Our starting design is a 90-residue helical minibinder that rests its first two helices against a gamma-glutamylcyclotransferase family protein from Planctomycetota. The structures and every effect on binding described here come from computer prediction, with no laboratory measurement behind them.

The target sequence, possibly one domain of the protein, is: MDVEEELITIFVYGTLKRGDCRHHVVSRFHFLGEAVTQPVYRLFHLGSYPGLVEVAEDGSEVQGELYAIDPERIREVDEIEGVEAGLYQRVPVQLQSPWRISGAETYLYLGDVSHAKDLGTHWEVAES

The starting binder is: STEEEELQRQRRRRVRIILNHYKKVLRRYTDAIRALEPFEGDGDAARELKRLRKERKELREAKEAMRQKLLADPDLRPFVKEYDEEERQQ

Predicted structure:
């Protein structure tokens, strides 16, 4: 098994996307393509960034992008997403065809969304 | 120059990572299909097999579309051709 097959695939749906304000974090990694989630999530507006939350019913098909990241570099993304602070959790993501069994992961928001606006299917790219 | 050589290495690596990603996911589909084929007589297994085969076909089409997109870029085209030749030898 070569090193390239050990890369971590991350689904990004917010500020890390191409053209968004924090894309520079992943721009040095490898864009793999676009993907859409199964309708088991909801996407919330949290101010200057969005949050993805799992739901049992009435979820949205959230649009995003896939990137390949070296395993030793994933800590940089985790740090930016506040994983150690408990703001987000990196978990497997349920994607639609043809990525359903890809093994991709994403960042789920762990905070309170009771007062947040539901964004539906996508986070709009901020002005560059 | 050394800077040009580094640029070409980055282009080769990018092409390989992208195409190997599709290959890896296609392998996951093939492995899942092989694991379920002995149970095709079961209705649930038959439905999942139909879904997996359809999804694998869709991914093959997506890989071909991505390969054509990479071939259309003259800076990447030589590395796509290199990748294709290596695949034929293996």
């Amino acid at each position: 098994m070569d090193v390239e097959e050990e890369l971590i695939t991350i689904f990004v749906y917010g500020t890390l996307k191409r053209g968004d304000c924090r894309h520079h974090v992943v721009s040095r990694f490898h864009f793999l393509g676009e993907a859409v989630t199964q309708p088991v999530y909801r996407l919330f507006h949290l101010g200057s960034y969005p949050g993805l939350v799992e739901v049992a019913e009435d979820g949205s098909e959230v649009q995003g992008e896939l990137y390949a990241i070296d395993p030793e570099r994933i800590r940089e993304v985790d740090e930016i997403e506040g994983v150690e602070a408990g703001l987000y959790q990196r978990v497997p993501v349920q994607l639609q065809s043809p990525w359903r069994i890809s093994g991709a992961e994403t960042y789920l928001y762990l905070g309170d969304v009771s007062h947040a606006k539901d964004l539906g299917t996508h986070w709009e790219v901020a002005e560059s | 120059s050394t800077e040009e050589e580094e640029l070409q290495r980055q282009r080769r690596r990018r092409v390989r990572i992208i195409l190997n990603h599709y290959k890896k996911v296609l392998r996951r589909y093939t492995d899942a299909i092989r694991a379920l084929e002995p149970f095709e007589g079961d209705g649930d297994a038959a439905r999942e097999l139909k879904r997996l085969r359809k999804e694998r076909k869709e991914l093959r089409e997506a890989k071909e579309a991505m390969r054509q997109k990479l071939l259309a870029d003259p800076d990447l085209r030589p590395f796509v051709k290199e990748y294709d030749e290596e695949e034929r030898q293996q």

Helix 1 runs from the target's E4, L7 and D70, across strand residues T9, H30 and L32, to a loop spanning S97 to S102. The binder's H21, Y22 and V25 gather around W99 of that loop, while helix 2 meets the same loop with E48, R51, E55, E58 and L59. Each variant is compared with the running best, which for now is this design.

We begin with D42Q, at a binder loop residue that makes no lasting contact with the target. Predicted binding is essentially unchanged. The glutamine makes no contact either, so the lost charge probably lies too far away to matter, and we keep the starting design.

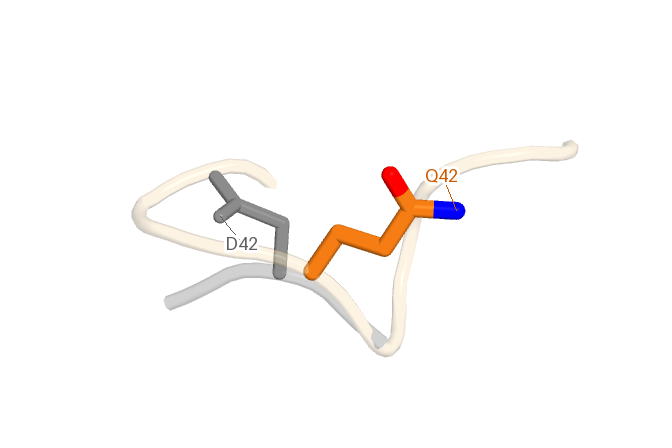
D42Q, with no target residue near enough to draw; close-ups show the old side chain in gray, the new one in orange and target residues in blue. The close-ups each come from a single predicted structure, whose polar contacts are dashed; the text follows the consensus of the predictions, so the two can differ.

Next come L52A and E58W, both on helix 2. L52 grazes the target's R100 and I101, and E58 hydrogen-bonds to its S97. The pair is predicted to bind far worse. A52 still brushes R100, while W58 lies against the target's P98, a contact the binder's Y29 loses. Trading a polar partner for a bulky ring may disturb the fit around the loop, though trimming the leucine could also contribute.

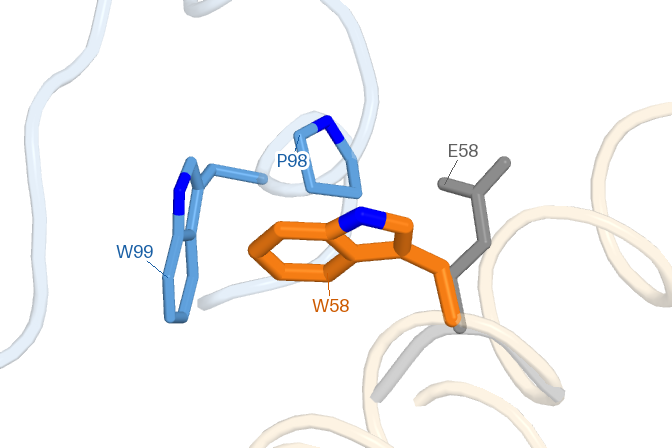
E58W beside the target's P98 and W99, with the old binder laid onto the new pose.

On helix 1, we combine R14I with Y29F. R14 only skims the target's H30, whereas Y29 rests on its P98 and I101 and hydrogen-bonds to the P98 backbone. This variant is expected to reduce affinity sharply. I14 settles against H30, but F29 keeps only I101, and the binder's H21 leaves the target's W99. Without its hydroxyl, the ring may hold the loop less well, although the two edits cannot be separated here.

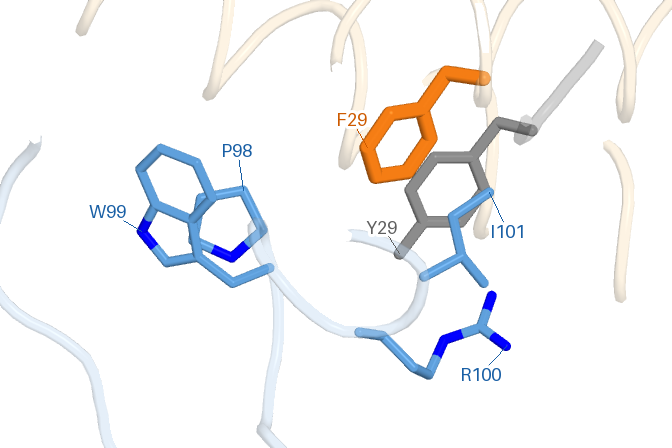
Y29F with the target's P98, W99, R100 and I101.

R28K changes a helix 1 arginine that lies against the target's I101 and S102. The edit is predicted to be tolerated, with no clear gain. Lysine keeps the I101 contact and hydrogen-bonds to the S102 backbone, so either long, basic side chain seems to serve. The running best keeps its arginine.

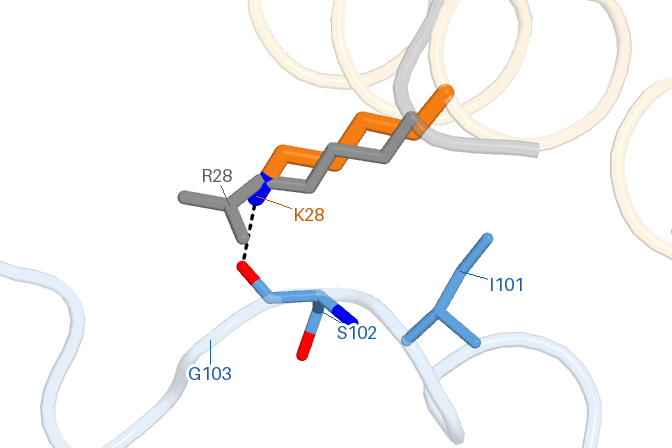
R28K with the target's I101, S102 and G103.

Now consider I17M, where the isoleucine on helix 1 sits against the target's E4, L7 and H30. It comes out behind in the prediction. Methionine retains L7 and H30 but loses E4, and the binder's R13 gives up its hydrogen bond to H30. A compact, branched side chain may fill this spot better than a flexible one.

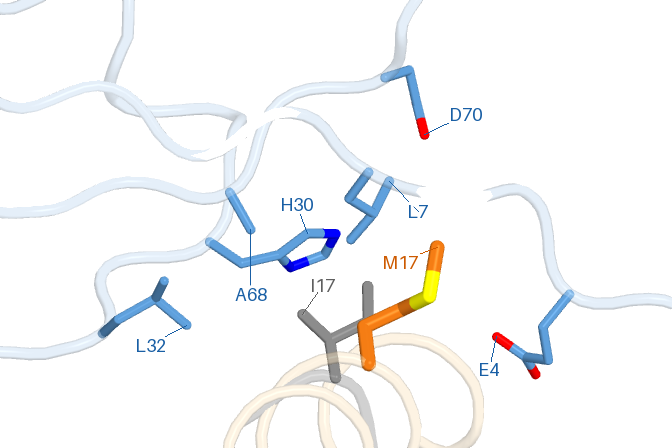
I17M among the target's E4, L7, H30, L32, A68 and D70.

The next variant pairs Y22F on helix 1 with E55D on helix 2. Y22 leans on the target's W99, while E55 touches its S97 and forms a salt bridge with its R100. Together the edits are predicted to weaken binding. F22 contacts both W99 and the target's L32, and D55 keeps the salt bridge and hydrogen-bonds to S97. However, the binder's H21 loses W99 and its E58 loses S97. Either edit could be behind this rearrangement.

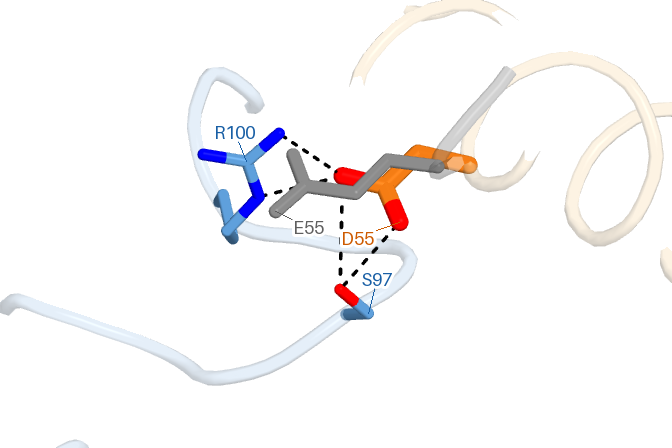
E55D with the target's S97 and R100.

With N20K, we replace a helix 1 asparagine that hydrogen-bonds to the target's E4. Expected affinity stays about level, and the edit is not kept. Lysine finds no stable partner, even with that acid nearby, which suggests that the original hydrogen bond contributes little.

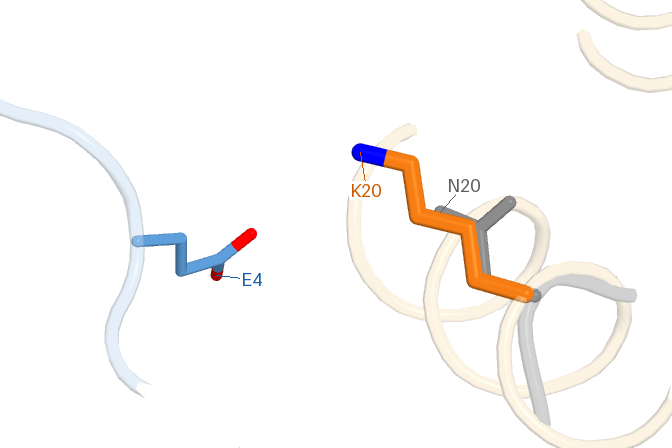
N20K near the target's E4.

We return to the tyrosine that touches the target's P98 and I101 and bonds to the P98 backbone, this time with Y29M alone. The prediction is that it binds worse. Methionine reaches only I101, and the binder's V25 and R28 lose the target's W99 and S102, respectively. A slim, nonpolar chain apparently cannot support the loop as the tyrosine does.

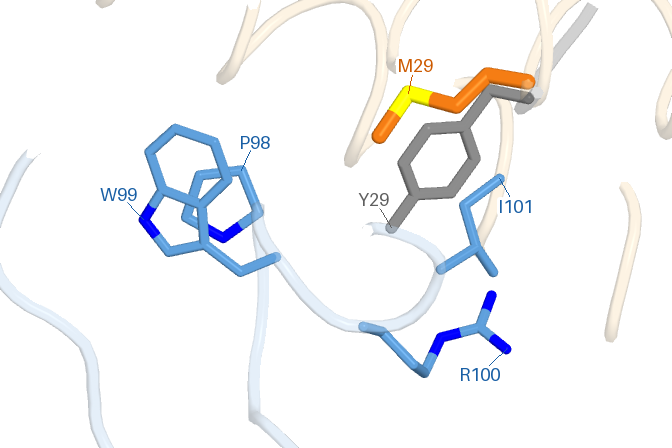
Y29M with the target's P98, W99, R100 and I101.

Here is E55D by itself, shortening the glutamate that touches the target's S97 and pairs with its R100. Predicted binding holds about steady, so the running best stands. Aspartate preserves the salt bridge and hydrogen-bonds to S97, suggesting that either acid will do. This also points to Y22F as the likelier cause of the earlier pair's predicted loss, though the two edits may interact.

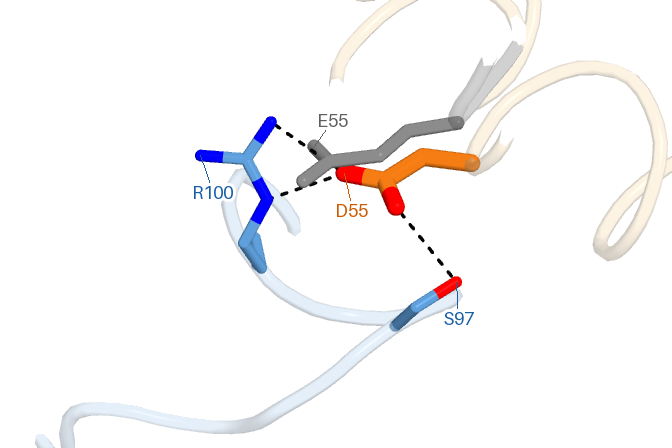
E55D as a single edit, with the target's S97 and R100.

Y29L and E55Q together alter the tyrosine on the target's P98 and I101 and the glutamate paired with its R100. The combination is predicted to be severely damaging. The binder's placement is too uncertain for us to read any new contacts. Leucine lacks the ring and hydroxyl, and glutamine lacks the charge, so two holds on the same loop may be lost at once, but we cannot divide the blame.

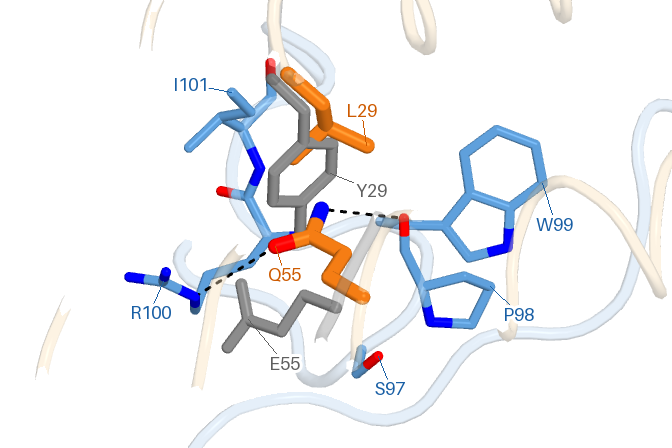
Y29L and E55Q with the target's loop from S97 to I101.

V25L enlarges a helix 1 valine that nestles against the target's W99 and S102. We see a drop in expected affinity. Leucine touches the same residues, but the binder's H21 loses W99, while its M66 comes against the target's F31 and L32. The extra bulk probably shifts the binder, and the new contacts do not appear to compensate.

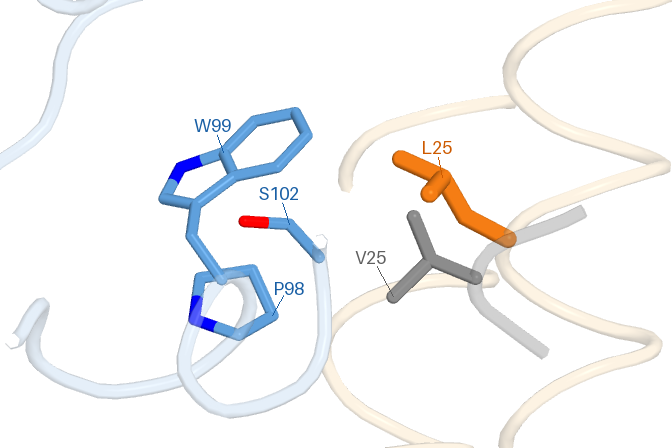
V25L with the target's P98, W99 and S102.

Next is Y22V, at the tyrosine resting on the target's W99. This variant falls far behind in the prediction. Valine hardly reaches the tryptophan, which now meets the binder's M66. The likely lesson is that a short side chain leaves too much of this broad aromatic surface uncovered.

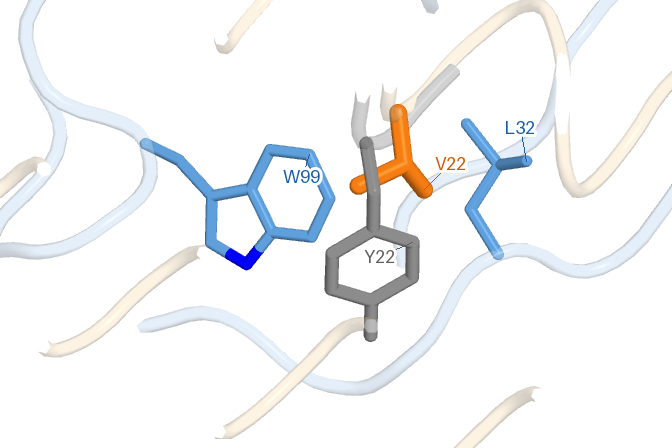
Y22V with the target's L32 and W99.

Staying in this region, we try Y22M with V25T. Both original residues contact the target's W99, and V25 also meets its S102. The variant is predicted to bind much worse. M22 and T25 keep those partners, though the binder's H21 slips off W99 and hydrogen-bonds to the target's T9. Losing an aromatic ring and adding a hydroxyl beside the tryptophan could each harm the packing, and neither is tested alone.

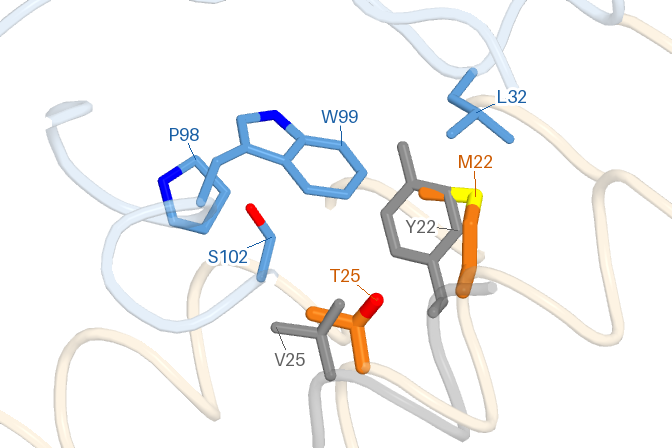
Y22M and V25T with the target's L32, P98, W99 and S102.

Now we take I18Q with Y29W. I18, on helix 1, lightly brushes the target's F31 and L32, while Y29 holds its P98 and I101. The pair is predicted to be tolerated, without displacing the running best. Q18 meets the target's H30 and hydrogen-bonds to the F31 backbone. W29 gives up P98 but spreads across the target's W99, I101 and S102. The larger ring may make up for the lost hydrogen bond, or Q18 may offset a cost. The binder's R13 also loses its bond to H30, and its H21 leaves W99, so those losses alone need not lower predicted affinity.

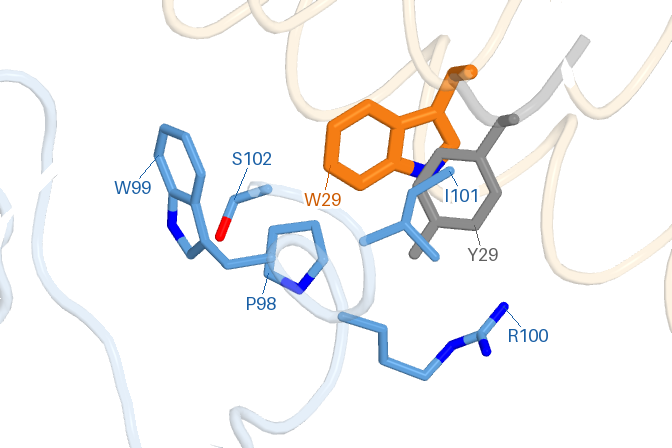
Y29W with the target's loop from P98 to S102.

L26D puts an acid in place of a helix 1 leucine that has no persistent contact with the target. It is predicted to strengthen binding, and it becomes the running best. The aspartate has no lasting target partner either, so contacts do not explain the result. An indirect effect on how the helices sit, or on the binder's surplus of positive charge, is possible but speculative.

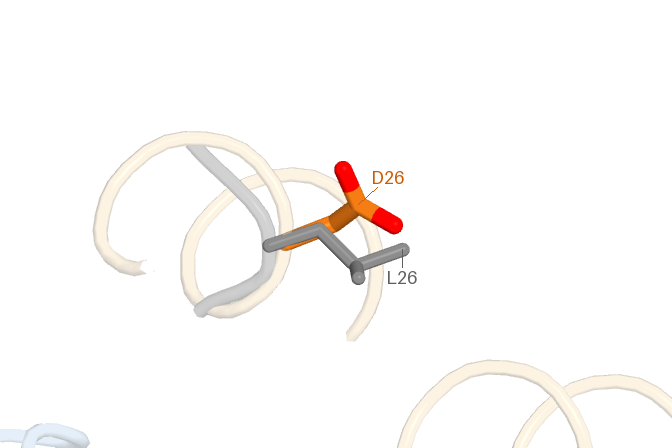
L26D, with no target residue close enough to draw.

With D26 in place, we try R14K and R16Q on helix 1. In the running best, R14 grazes the target's H30 and R16 forms a salt bridge with its D2. Predicted affinity hardly moves, and neither edit is kept. Both new residues are out of regular contact with the target, which suggests that this salt bridge near the target's chain end is dispensable.

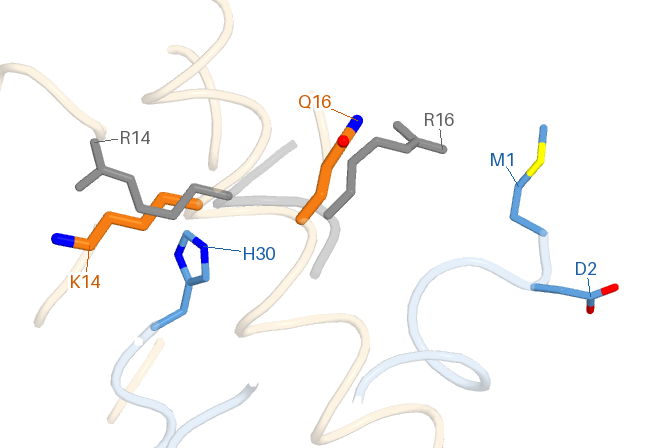
R14K and R16Q with the target's M1, D2 and H30.

Another variant combines R14K with L76Y. The arginine just brushes the target's H30, and the leucine, on helix 3, has no sustained target contact. The prediction puts this variant level with the running best, which stays. K14 skims H30 and Y76 gains no partner, so both positions seem peripheral.

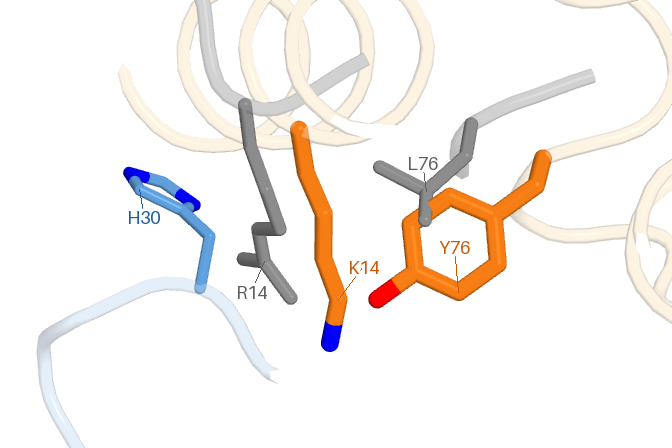
The R14K and L76Y variant, with the target's H30.

Then we pair R28K with E58D. In the running best, R28 lies against the target's I101 and S102 and hydrogen-bonds to their backbone, while E58 hydrogen-bonds to its S97. The pair is expected to enhance affinity, and both edits are carried forward. K28 keeps the I101 contact and the S102 backbone bond, and D58 still bonds to S97. A shorter acid may make that bond with less loss of flexibility. R28K alone was neutral in the earlier prediction, which hints at E58D, but that was before L26D, and E58D is never tested alone.

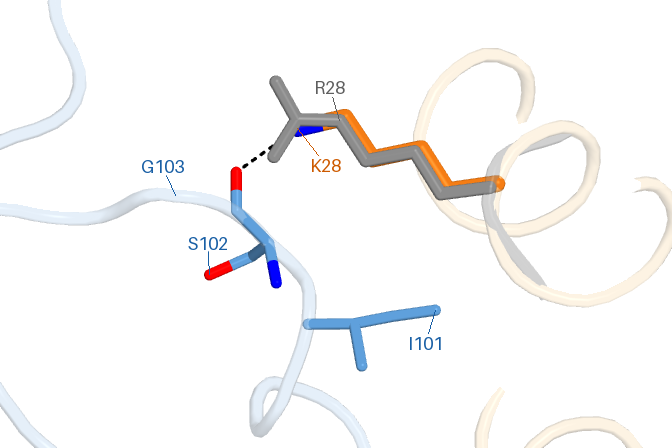
R28K with the target's I101, S102 and G103.

The overall best therefore carries L26D, R28K and E58D. It has a confidently modelled interface and is predicted to bind far better than the starting design.

Its sequence is: STEEEELQRQRRRRVRIILNHYKKVDRKYTDAIRALEPFEGDGDAARELKRLRKERKDLREAKEAMRQKLLADPDLRPFVKEYDEEERQQ

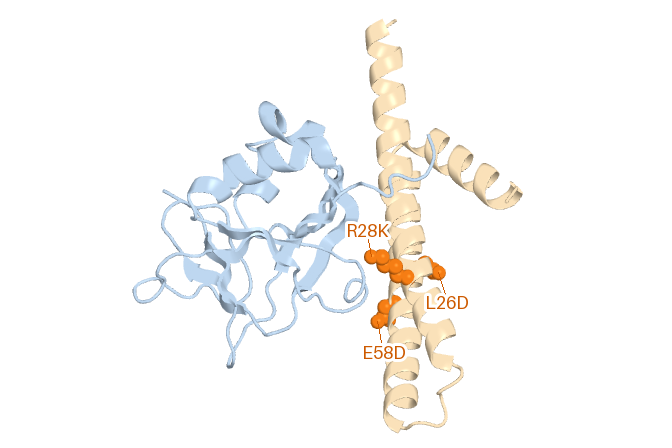
The final complex, with the target in pale blue, the binder in pale orange and the side chains that differ from the start as orange spheres.

So what does this target want? The predictions favor a close fit around its loop from S97 to S102, especially W99, which the binder's H21, Y22, V25 and L59 surround. Position 22 does best as tyrosine, which in the final model also hydrogen-bonds to the target's L32 backbone, and position 25 as a small, nonpolar valine. Position 29 favors a large ring that can hydrogen-bond: tyrosine, or possibly tryptophan, seen only alongside I18Q.

Around that core, the predictions favor an acid at binder position 55, joining E48 in pairing with the target's R100, and an acid at 58 facing its S97. The best design has aspartate at 58, lysine at 28 against the loop, and aspartate at 26 for reasons that remain unclear. Toward the start of helix 1, isoleucine suits position 17, against the target's L7 and H30, while the binder's R13 bridges to the target's E4 and D70. Binder positions 14, 16, 20, 42 and 76 appear more forgiving.

The predictions argue against shrinking Y22, enlarging V25, or putting methionine at 17 or 29. Phenylalanine or leucine at 29, threonine at 25, glutamine at 55 and tryptophan at 58 also deserve caution, though each appears only in a pair. Above all, the predictions favor preserving the fit around W99 over trading it for new contacts elsewhere.